The target is an ATP-binding protein from Actinomadura, possibly a single domain of it.

Target sequence: MVEMLPLVAEVGSVAVGRRWLRDVLEPEFGEGHPKVDDTLQALSEVLTNAVLYGTGRHVRVTCTVDGDGAEVAVHNDGRAGGMRPQRQNAAPDAEGGRGLDLVAAFSDQWGIKLIPPDEVKVWFRVRFA

Starting antibody Fv (chains numbered sequentially; H: marks heavy, L: light, and target residues have no prefix): VH: EVQLVQSGPELKKPGASVKVSCKASGYTSTRVLVNWVRQAPGQGLEWMGWIFIAIGKTTYADDFKGRFVFSLDTSVSTAYLQISSLKAEDTAVYYCERDERRSNWGQGTLVTVSS VL: DIQVTQSPSSLSASVGDRVTITCITSTDEIPLVNWYQQKPGKVPKLLISGFNTLQPGVPSRFSGSGSGTDFTLTISSLQPEDVATYYCLQTNNNLKTFGQGTKVEIK

Co-folded model of the target and the binder:
């Protein structure tokens, strides 16, 4: 099961993303599951980083539920004509690496992928079992 | 600025245990990792693992699963590395490192294991 | 887990030479890459984070670059105070791995 939420890249969108992700995860894994809050904290850090330090005006949050776990990802979109190459100029921890430490703390796996031509995906996985 | 002060050198016999401390001073946050790094004499750096201060979650590199245990006493801003069943090959300098706004390293603790 | 290959293991160069040190990973995912300098008898010092972000107080002759799994530390004009061992540290997932180190000496 894959859910997607498009967001404007602004600070208020972090709270929207958190509420949305809770509404995706709790029906699947149980209301009040202790790992849901951990997952929301990891999303908050990735999404805040994308809003404050990303170059696009929009981001997308995806959640893929797969068996006893979920993958959450934030996709920074590119823009025509002026976008800084994400791989060379904006390492995910270049301006504030604390968010990725929190992702590592609250997830089971995480990573960063370049999706051609210029989309950056930051993903993490949580097992709820 | 965060400063990390480690406990002093240790001389131990094989089979003993040792506990290395790493005390943070200055402005500190609990939302950081403490990394532990080993350097045997004349050798390179080896990452051992980290402990996340806020919740005590640990990760260990494969070679350091078992006899090596990270712990915390947050009331005194101190992280610990305990090594049990010491072997001669555990002889090394052990560093702690915190990256709060910039990388800060402890001065290192020499642990010597000899008969 | 990640396999990291750092090369060369040692080098000798003259003052003013351009020096290049390479760190390669076996993973397909984009790693986080840091570069450290360790002078004899000293603790390691972070030079570059995020493969290309120079740390405050580090001379501009140091630079980092990377593409895919290949990452490079460059010293554009080697100075006597740059005699040290240099390490890359790659982070993928929750695991970190140091390269083997590169000892830099002046001839």
């Amino acid at each position: 099961m894959v859910e997607m939420l498009p967001l404007v890249a602004e600070v208020g969108s972090v709270a929207v993303g958190r509420r949305w992700l809770r509404d995706v995860l709790e029906p699947e894994f149980g209301e009040g599951h202790p790992k849901v809050d951990d997952t929301l904290q990891a999303l908050s850090e990735v999404l805040t980083n994308a809003v404050l330090y990303g170059t696009g005006r929009h981001v997308r949050v995806t959640c893929t539920v797969d068996g006893d776990g979920a993958e959450v990802a934030v996709h920074n979109d590119g823009r025509a004509g002026g976008m800084r190459p994400q791989r060379q100029n904006a390492a995910p921890d270049a301006e504030g690496g604390r968010g990725l430490d929190l992702v590592a703390a609250f997830s089971d796996q995480w990573g960063i992928k370049l999706i051609p031509p210029d989309e950056v995906k930051v993903w993490f996985r949580v097992r709820f079992a | 600025e965060v400063q990390l002060v480690q406990s002093g050198p240790e001389l131990k016999k094989p089979g003993a245990s040792v506990k290395v401390s790493c005390k943070a001073s200055g402005y500190t946050s609990t939302r950081v990792l403490v990394n532990w790094v080993r350097q045997a004499p004349g050798q390179g750096l080896e990452w051992m693992g980290w402990i996340f201060i806020a919740i005590g979650k640990t990760t260990y590199a494969d070679d350091f699963k078992g006899r090596f245990v990270f712990s915390l006493d947050t009331s005194v801003s101190t992280a610990y590395l305990q090594i049990s069943s010491l072997k001669a090959e555990d002889t090394a300098v052990y560093y702690c490192e915190r990256d709060e706004r910039r990388s800060n390293w402890g001065q290192g603790t020499l642990v010597t294991v000899s008969s | 887990d990640i396999q990291v290959t750092q090369s060369p293991s040692s080098l000798s160069a003259s003052v003013g030479d351009r020096v290049t040190i390479t760190c390669i990973t076996s993973t397909d995912e984009i790693p986080l890459v840091n570069w450290y300098q360790q002078k004899p008898g000293k603790v390691p010092k972070l030079l570059i984070s995020g493969f290309n972000t120079l740390q405050p107080g580090v001379p501009s002759r140091f630079s980092g670059s990377g593409s895919g799994t290949d990452f490079t530390l460059t010293i554009s004009s080697l100075q006597p105070e740059d005699v040290a061992t240099y390490y890359c540290l790659q982070t993928n997932n929750n695991l970190k791995t140091f390269g083997q180190g590169t000892k830099v000496e002046i001839k």

Nothing here was tested at the bench: all structures and binding effects are model predictions.

## Trial 1: CDR-H2

H:K57N shortened a lysine that hydrogen-bonded to the backbone of A104, A105 and S107, at the end of a target helix. Predicted binding was essentially unchanged, and the starting design remained the baseline. Asparagine kept only the bond to A105, but the pose shifted and H:F52 reached F106. New contacts like this may have offset the loss.

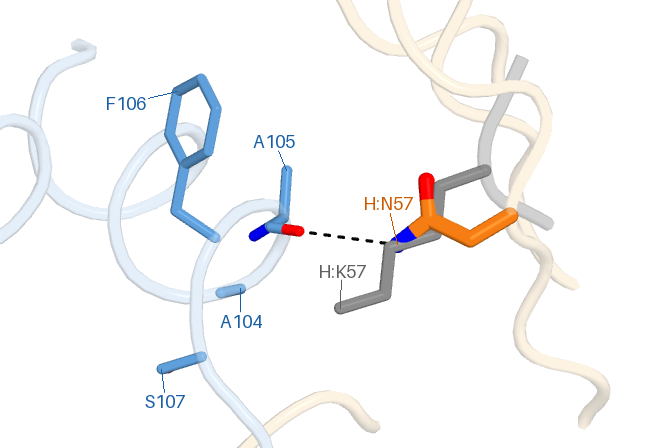
H:K57N beside A104, A105 and S107, with the old side chain gray, the new one orange and target residues blue. Here and below, any dashes link polar atoms that lie close in one sampled model; the text follows the consensus of the predictions, so the two can differ.

## Trial 2: CDR-L3

L:N93G removed a side chain that lay against Q109 and hydrogen-bonded to the backbone of W110, on a target strand. The variant came out ahead in the prediction and became the baseline. Glycine retained the main-chain bond to W110, and L:E29 gained a salt bridge with K113. A more flexible loop may have let the light chain settle along the strand.

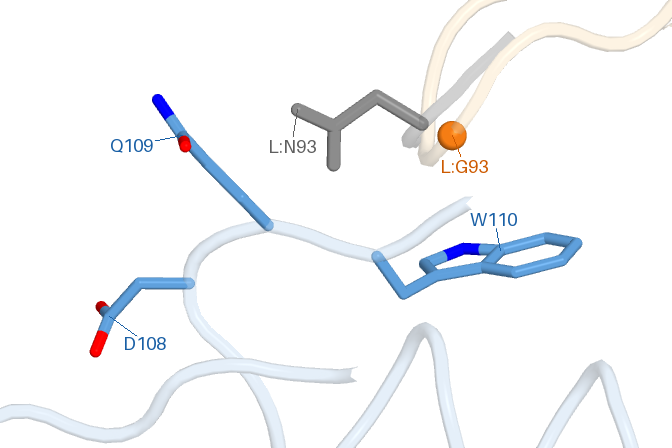
L:N93G near D108, Q109 and W110.

## Trial 3: CDR-H3 and the light chain

H:E100P/H:R101Y/L:S49G/L:F51R changed four peripheral residues. The heavy pair had grazed R98 or E95, and the light pair A90, A91 or A94. Computed binding went down. H:Y101 packed against E95 and G97 and bonded to the G97 backbone, but both light positions lost touch. The pose moved and the L:E29 salt bridge broke, perhaps costing more than the tyrosine added.

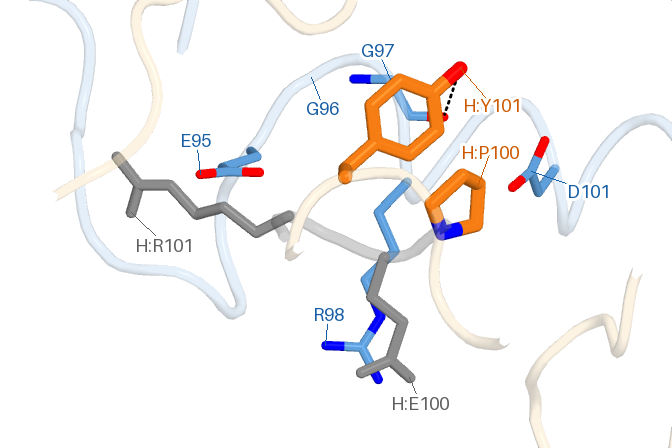
H:R101Y and H:E100P near E95, G97, R98 and D101.

## Trial 4: CDR-H3 and CDR-L1

H:R101T/L:I30M replaced an arginine that brushed E95 and R98, and an isoleucine that lay along I112, K113 and L114, paired backbone to backbone with I112. This design was expected to be a weaker binder. Threonine made no lasting contact, methionine kept only its packing against I112, and L:E29 let go of K113. Branched isoleucine favors an extended backbone, so it may suit this strand better.

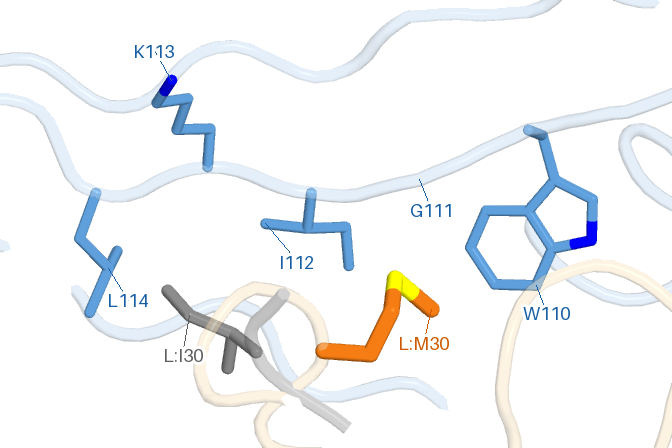
L:I30M alongside I112, K113 and L114.

## Trial 5: CDR-L2

L:G50Y put an aromatic ring where glycine had only skimmed A91. The prediction stayed about level, so the baseline stood. In a shifted pose, tyrosine packed against R87 and G97 and bonded to the G97 backbone. These additions brought no clear benefit, and the contacts alone do not say why.

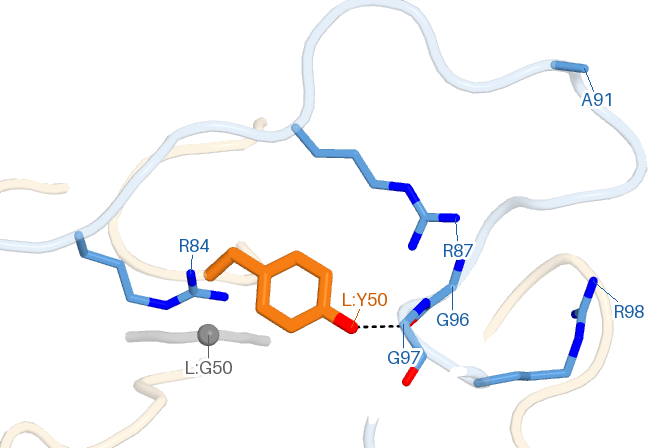
L:G50Y near R87, A91 and G97.

## Trial 6: CDR-H2 and CDR-L1

H:F52Y/L:L32F enlarged two hydrophobic residues. H:F52 had rested on L102 and A105, and L:L32 on P92, L100, W110 and I112. Predicted binding was sharply reduced, and the antibody could not be placed reliably. The ring at L:32 may have crowded its site, though the two mutations cannot be separated.

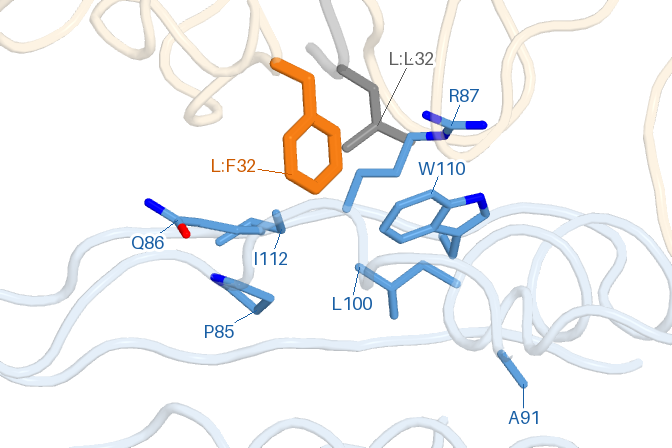
L:L32F among L100, W110 and I112.

## Trial 7: The heavy-chain face and CDR-L2

H:R31H/H:L33D/H:F52V/L:T53D altered three residues covering D101, L102 and A105 on the helix, plus a threonine at the fringe near A94. The variant scored far below the baseline in the prediction, with no dependable binding mode. An aspartate facing D101 would invite repulsion, and valine would cover less of the helix than phenylalanine. Either could have contributed.

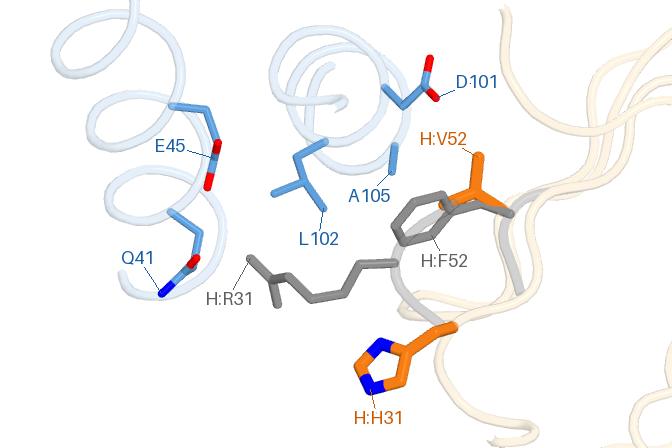
H:R31H and H:F52V, laid onto the earlier design's pose, near E45, L102 and A105.

## Trial 8: Both chains

In H:L33M/H:D99R/L:N52G/L:N94H, the original H:L33 packed against D101, H:D99 bonded to R98 through its backbone, and L:N52 had no stable partner. L:N94 touched A104 and hydrogen-bonded to W110. Computed binding went up, and all four were carried forward.

Methionine stayed on D101, while H:R99 only grazed it and L:G52 brushed Q86 and Q88. L:H94 bonded to the backbone of A104 and S107 and packed against A104, D108, Q109 and W110. A flat, polar ring plausibly suits this helix-to-strand junction, although its contribution was not isolated.

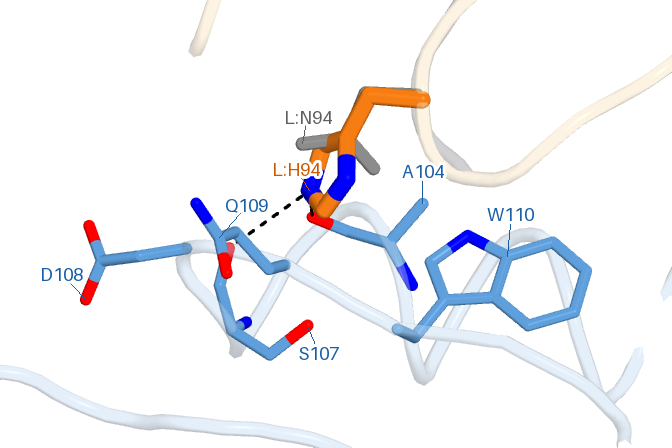
L:N94H amid A104, S107, D108, Q109 and W110.

## Trial 9: CDR-H2 and CDR-L3

H:I55G/L:G93D removed an isoleucine resting on F106 and added a side chain where glycine bonded to W110. Predicted binding barely moved, and neither mutation was kept. H:G55 lost contact and L:H94 slipped off W110, while aspartate touched Q109 and bonded to the W110 backbone. Gains and losses may have canceled.

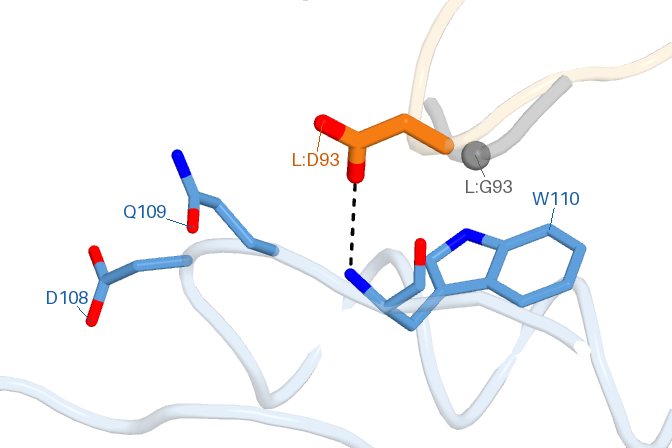
L:G93D beside D108, Q109 and W110.

## Trial 10: The heavy CDRs and CDR-L3

H:M33F/H:F52D/H:E100D/L:H94F changed the methionine on D101, the ring on L102 and A105, a glutamate without steady contacts, and the histidine at the junction. The design was expected to be a much weaker binder, and no trustworthy pose emerged. Likely liabilities were a charge against hydrophobic helix residues at H:52 and a ring unable to hydrogen-bond at L:94.

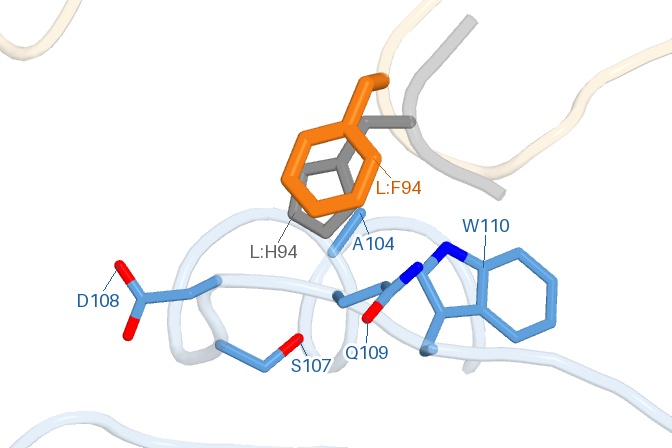
L:H94F near A104, S107 and W110.

## Trial 11: Four CDRs

H:K57R/H:R99P/L:I30R/L:F51H replaced the lysine at the helix end, the arginine grazing D101, the isoleucine on I112 to L114, and a ring touching P85. It came out far behind in the prediction. The pose shifted, with H:R57 forming a salt bridge to D108 and H:P99 a backbone bond to R98. However, L:H51 lost contact, L:R30 scarcely reached I112, and L:E29 lost its bond there. As in trial 4, a loosened hold on the strand was a plausible cause.

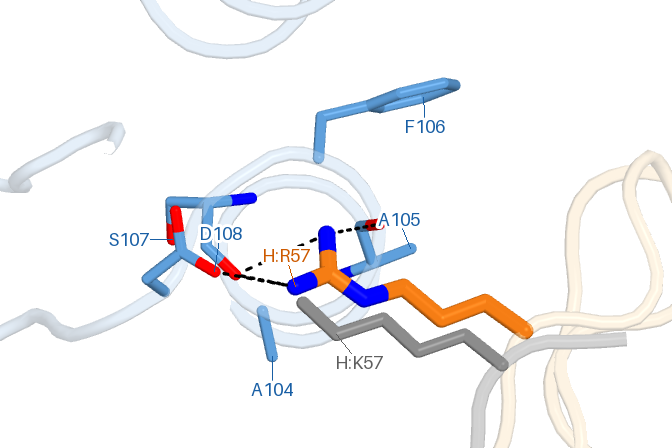
H:K57R near A105, S107 and D108.

## Trial 12: CDR-L2 and CDR-L3

L:F51L/L:G93T exchanged the ring on P85 and the glycine bonded to W110. Predicted binding was reduced. Leucine moved to P92 and D93 of the target, and threonine added contacts with Q109 and W110. In the altered pose, L:E29 and L:P31 took over from L:I30 at I112, possibly a poorer alignment with the strand.

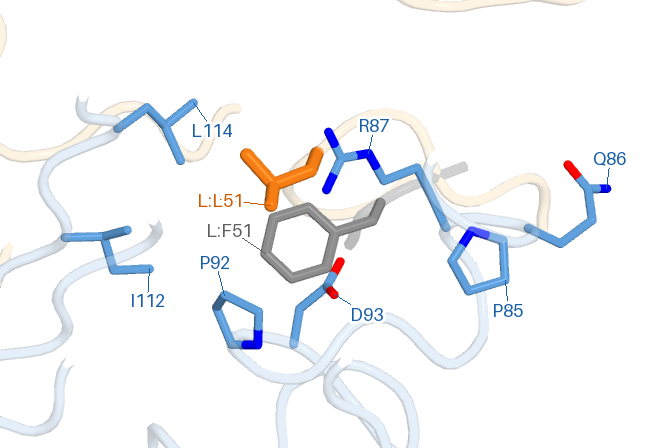
L:F51L near P85, P92 and D93.

## Trial 13: CDR-H1 and CDR-L2

H:M33F/L:G50Y placed rings at the methionine touching D101 and at a glycine with no steady partner. Computed binding rose, making this the new baseline. The pose adjusted, and H:F33 spread across D101, L102 and A105, while L:Y50 packed against D101 and hydrogen-bonded to it. H:R31 formed a salt bridge with E45.

Fuller coverage of the helix probably helped. Context evidently mattered too: L:G50Y had been neutral on an earlier baseline, and H:M33F had been part of the heavy predicted loss in trial 10.

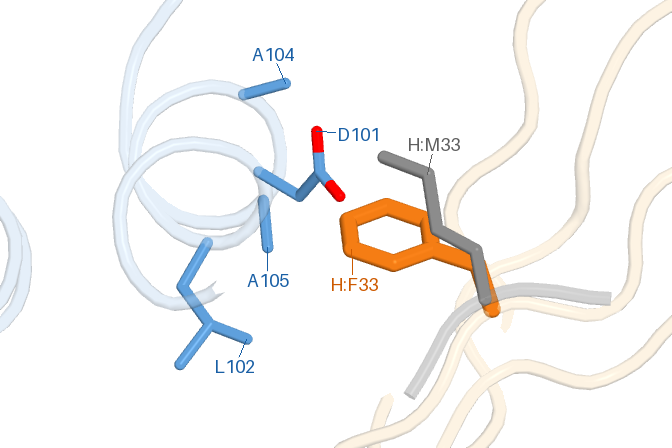
H:M33F against D101, L102 and A105.

## Trial 14: CDR-H2, CDR-H3 and CDR-L3

H:F52Y/H:K57V/H:R99Y/L:G93P changed the ring on L102, A105 and F106, the lysine at the helix end, an arginine bonded to E95 beside the like-charged R98, and the glycine at W110. Computed binding fell steeply. Despite a shift in pose, H:Y52 kept its packing, H:Y99 bonded to the E95 and G96 backbone, and L:P93 still held W110. But H:V57 lost contact and L:H94 lost its bond to S107, suggesting that the helix end was left poorly anchored.

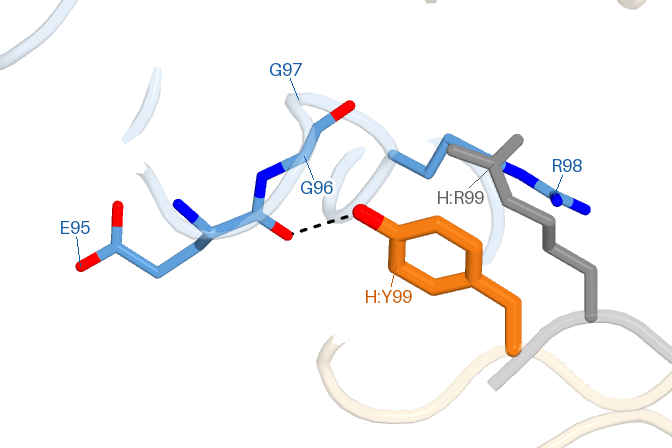
H:R99Y beside E95, G96 and R98.

## What the target wants

The best design came from trial 13. It carried H:L33F/H:D99R/L:G50Y/L:N52G/L:N93G/L:N94H and was expected to be a far stronger binder than the start, with a confidently modeled interface.

Final sequence: VH: EVQLVQSGPELKKPGASVKVSCKASGYTSTRVFVNWVRQAPGQGLEWMGWIFIAIGKTTYADDFKGRFVFSLDTSVSTAYLQISSLKAEDTAVYYCERRERRSNWGQGTLVTVSS VL: DIQVTQSPSSLSASVGDRVTITCITSTDEIPLVNWYQQKPGKVPKLLISYFGTLQPGVPSRFSGSGSGTDFTLTISSLQPEDVATYYCLQTNGHLKTFGQGTKVEIK

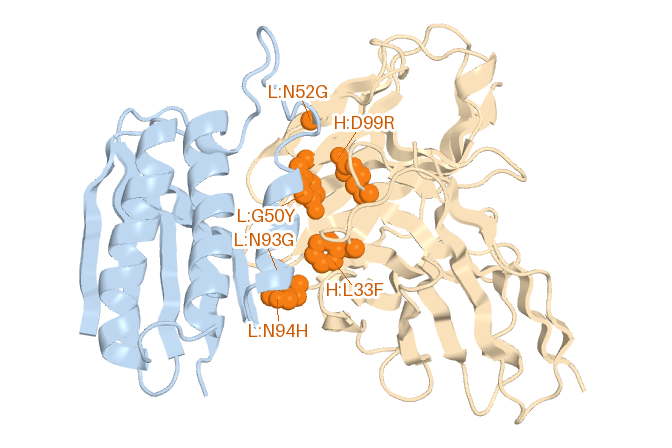
The final complex, with the target pale blue, the binder pale orange and side chains that differ from the start as orange spheres.

On the helix from D101 to F106, the predictions favored aromatic cover from H:W50, H:F33 and H:F52. Polar partners completed it: L:Y50 and L:K96 for D101, and H:R31 for nearby E45. At the helix end, they favored hydrogen-bond donors, H:K57 and L:H94, facing the target backbone.

Along the strand from W110 to L114, they favored backbone bonds from a small L:G93 and a branched L:I30, with aliphatic L:L32 against L100, W110 and I112 and acidic L:E29 beside K113.

Changes to avoid, on evidence mostly from combined mutations, were replacing L:I30 or H:F52, enlarging L:L32, putting an acid at H:33, and removing the donors at the helix end. Extra contacts with the loop around G97 did not by themselves improve predicted binding.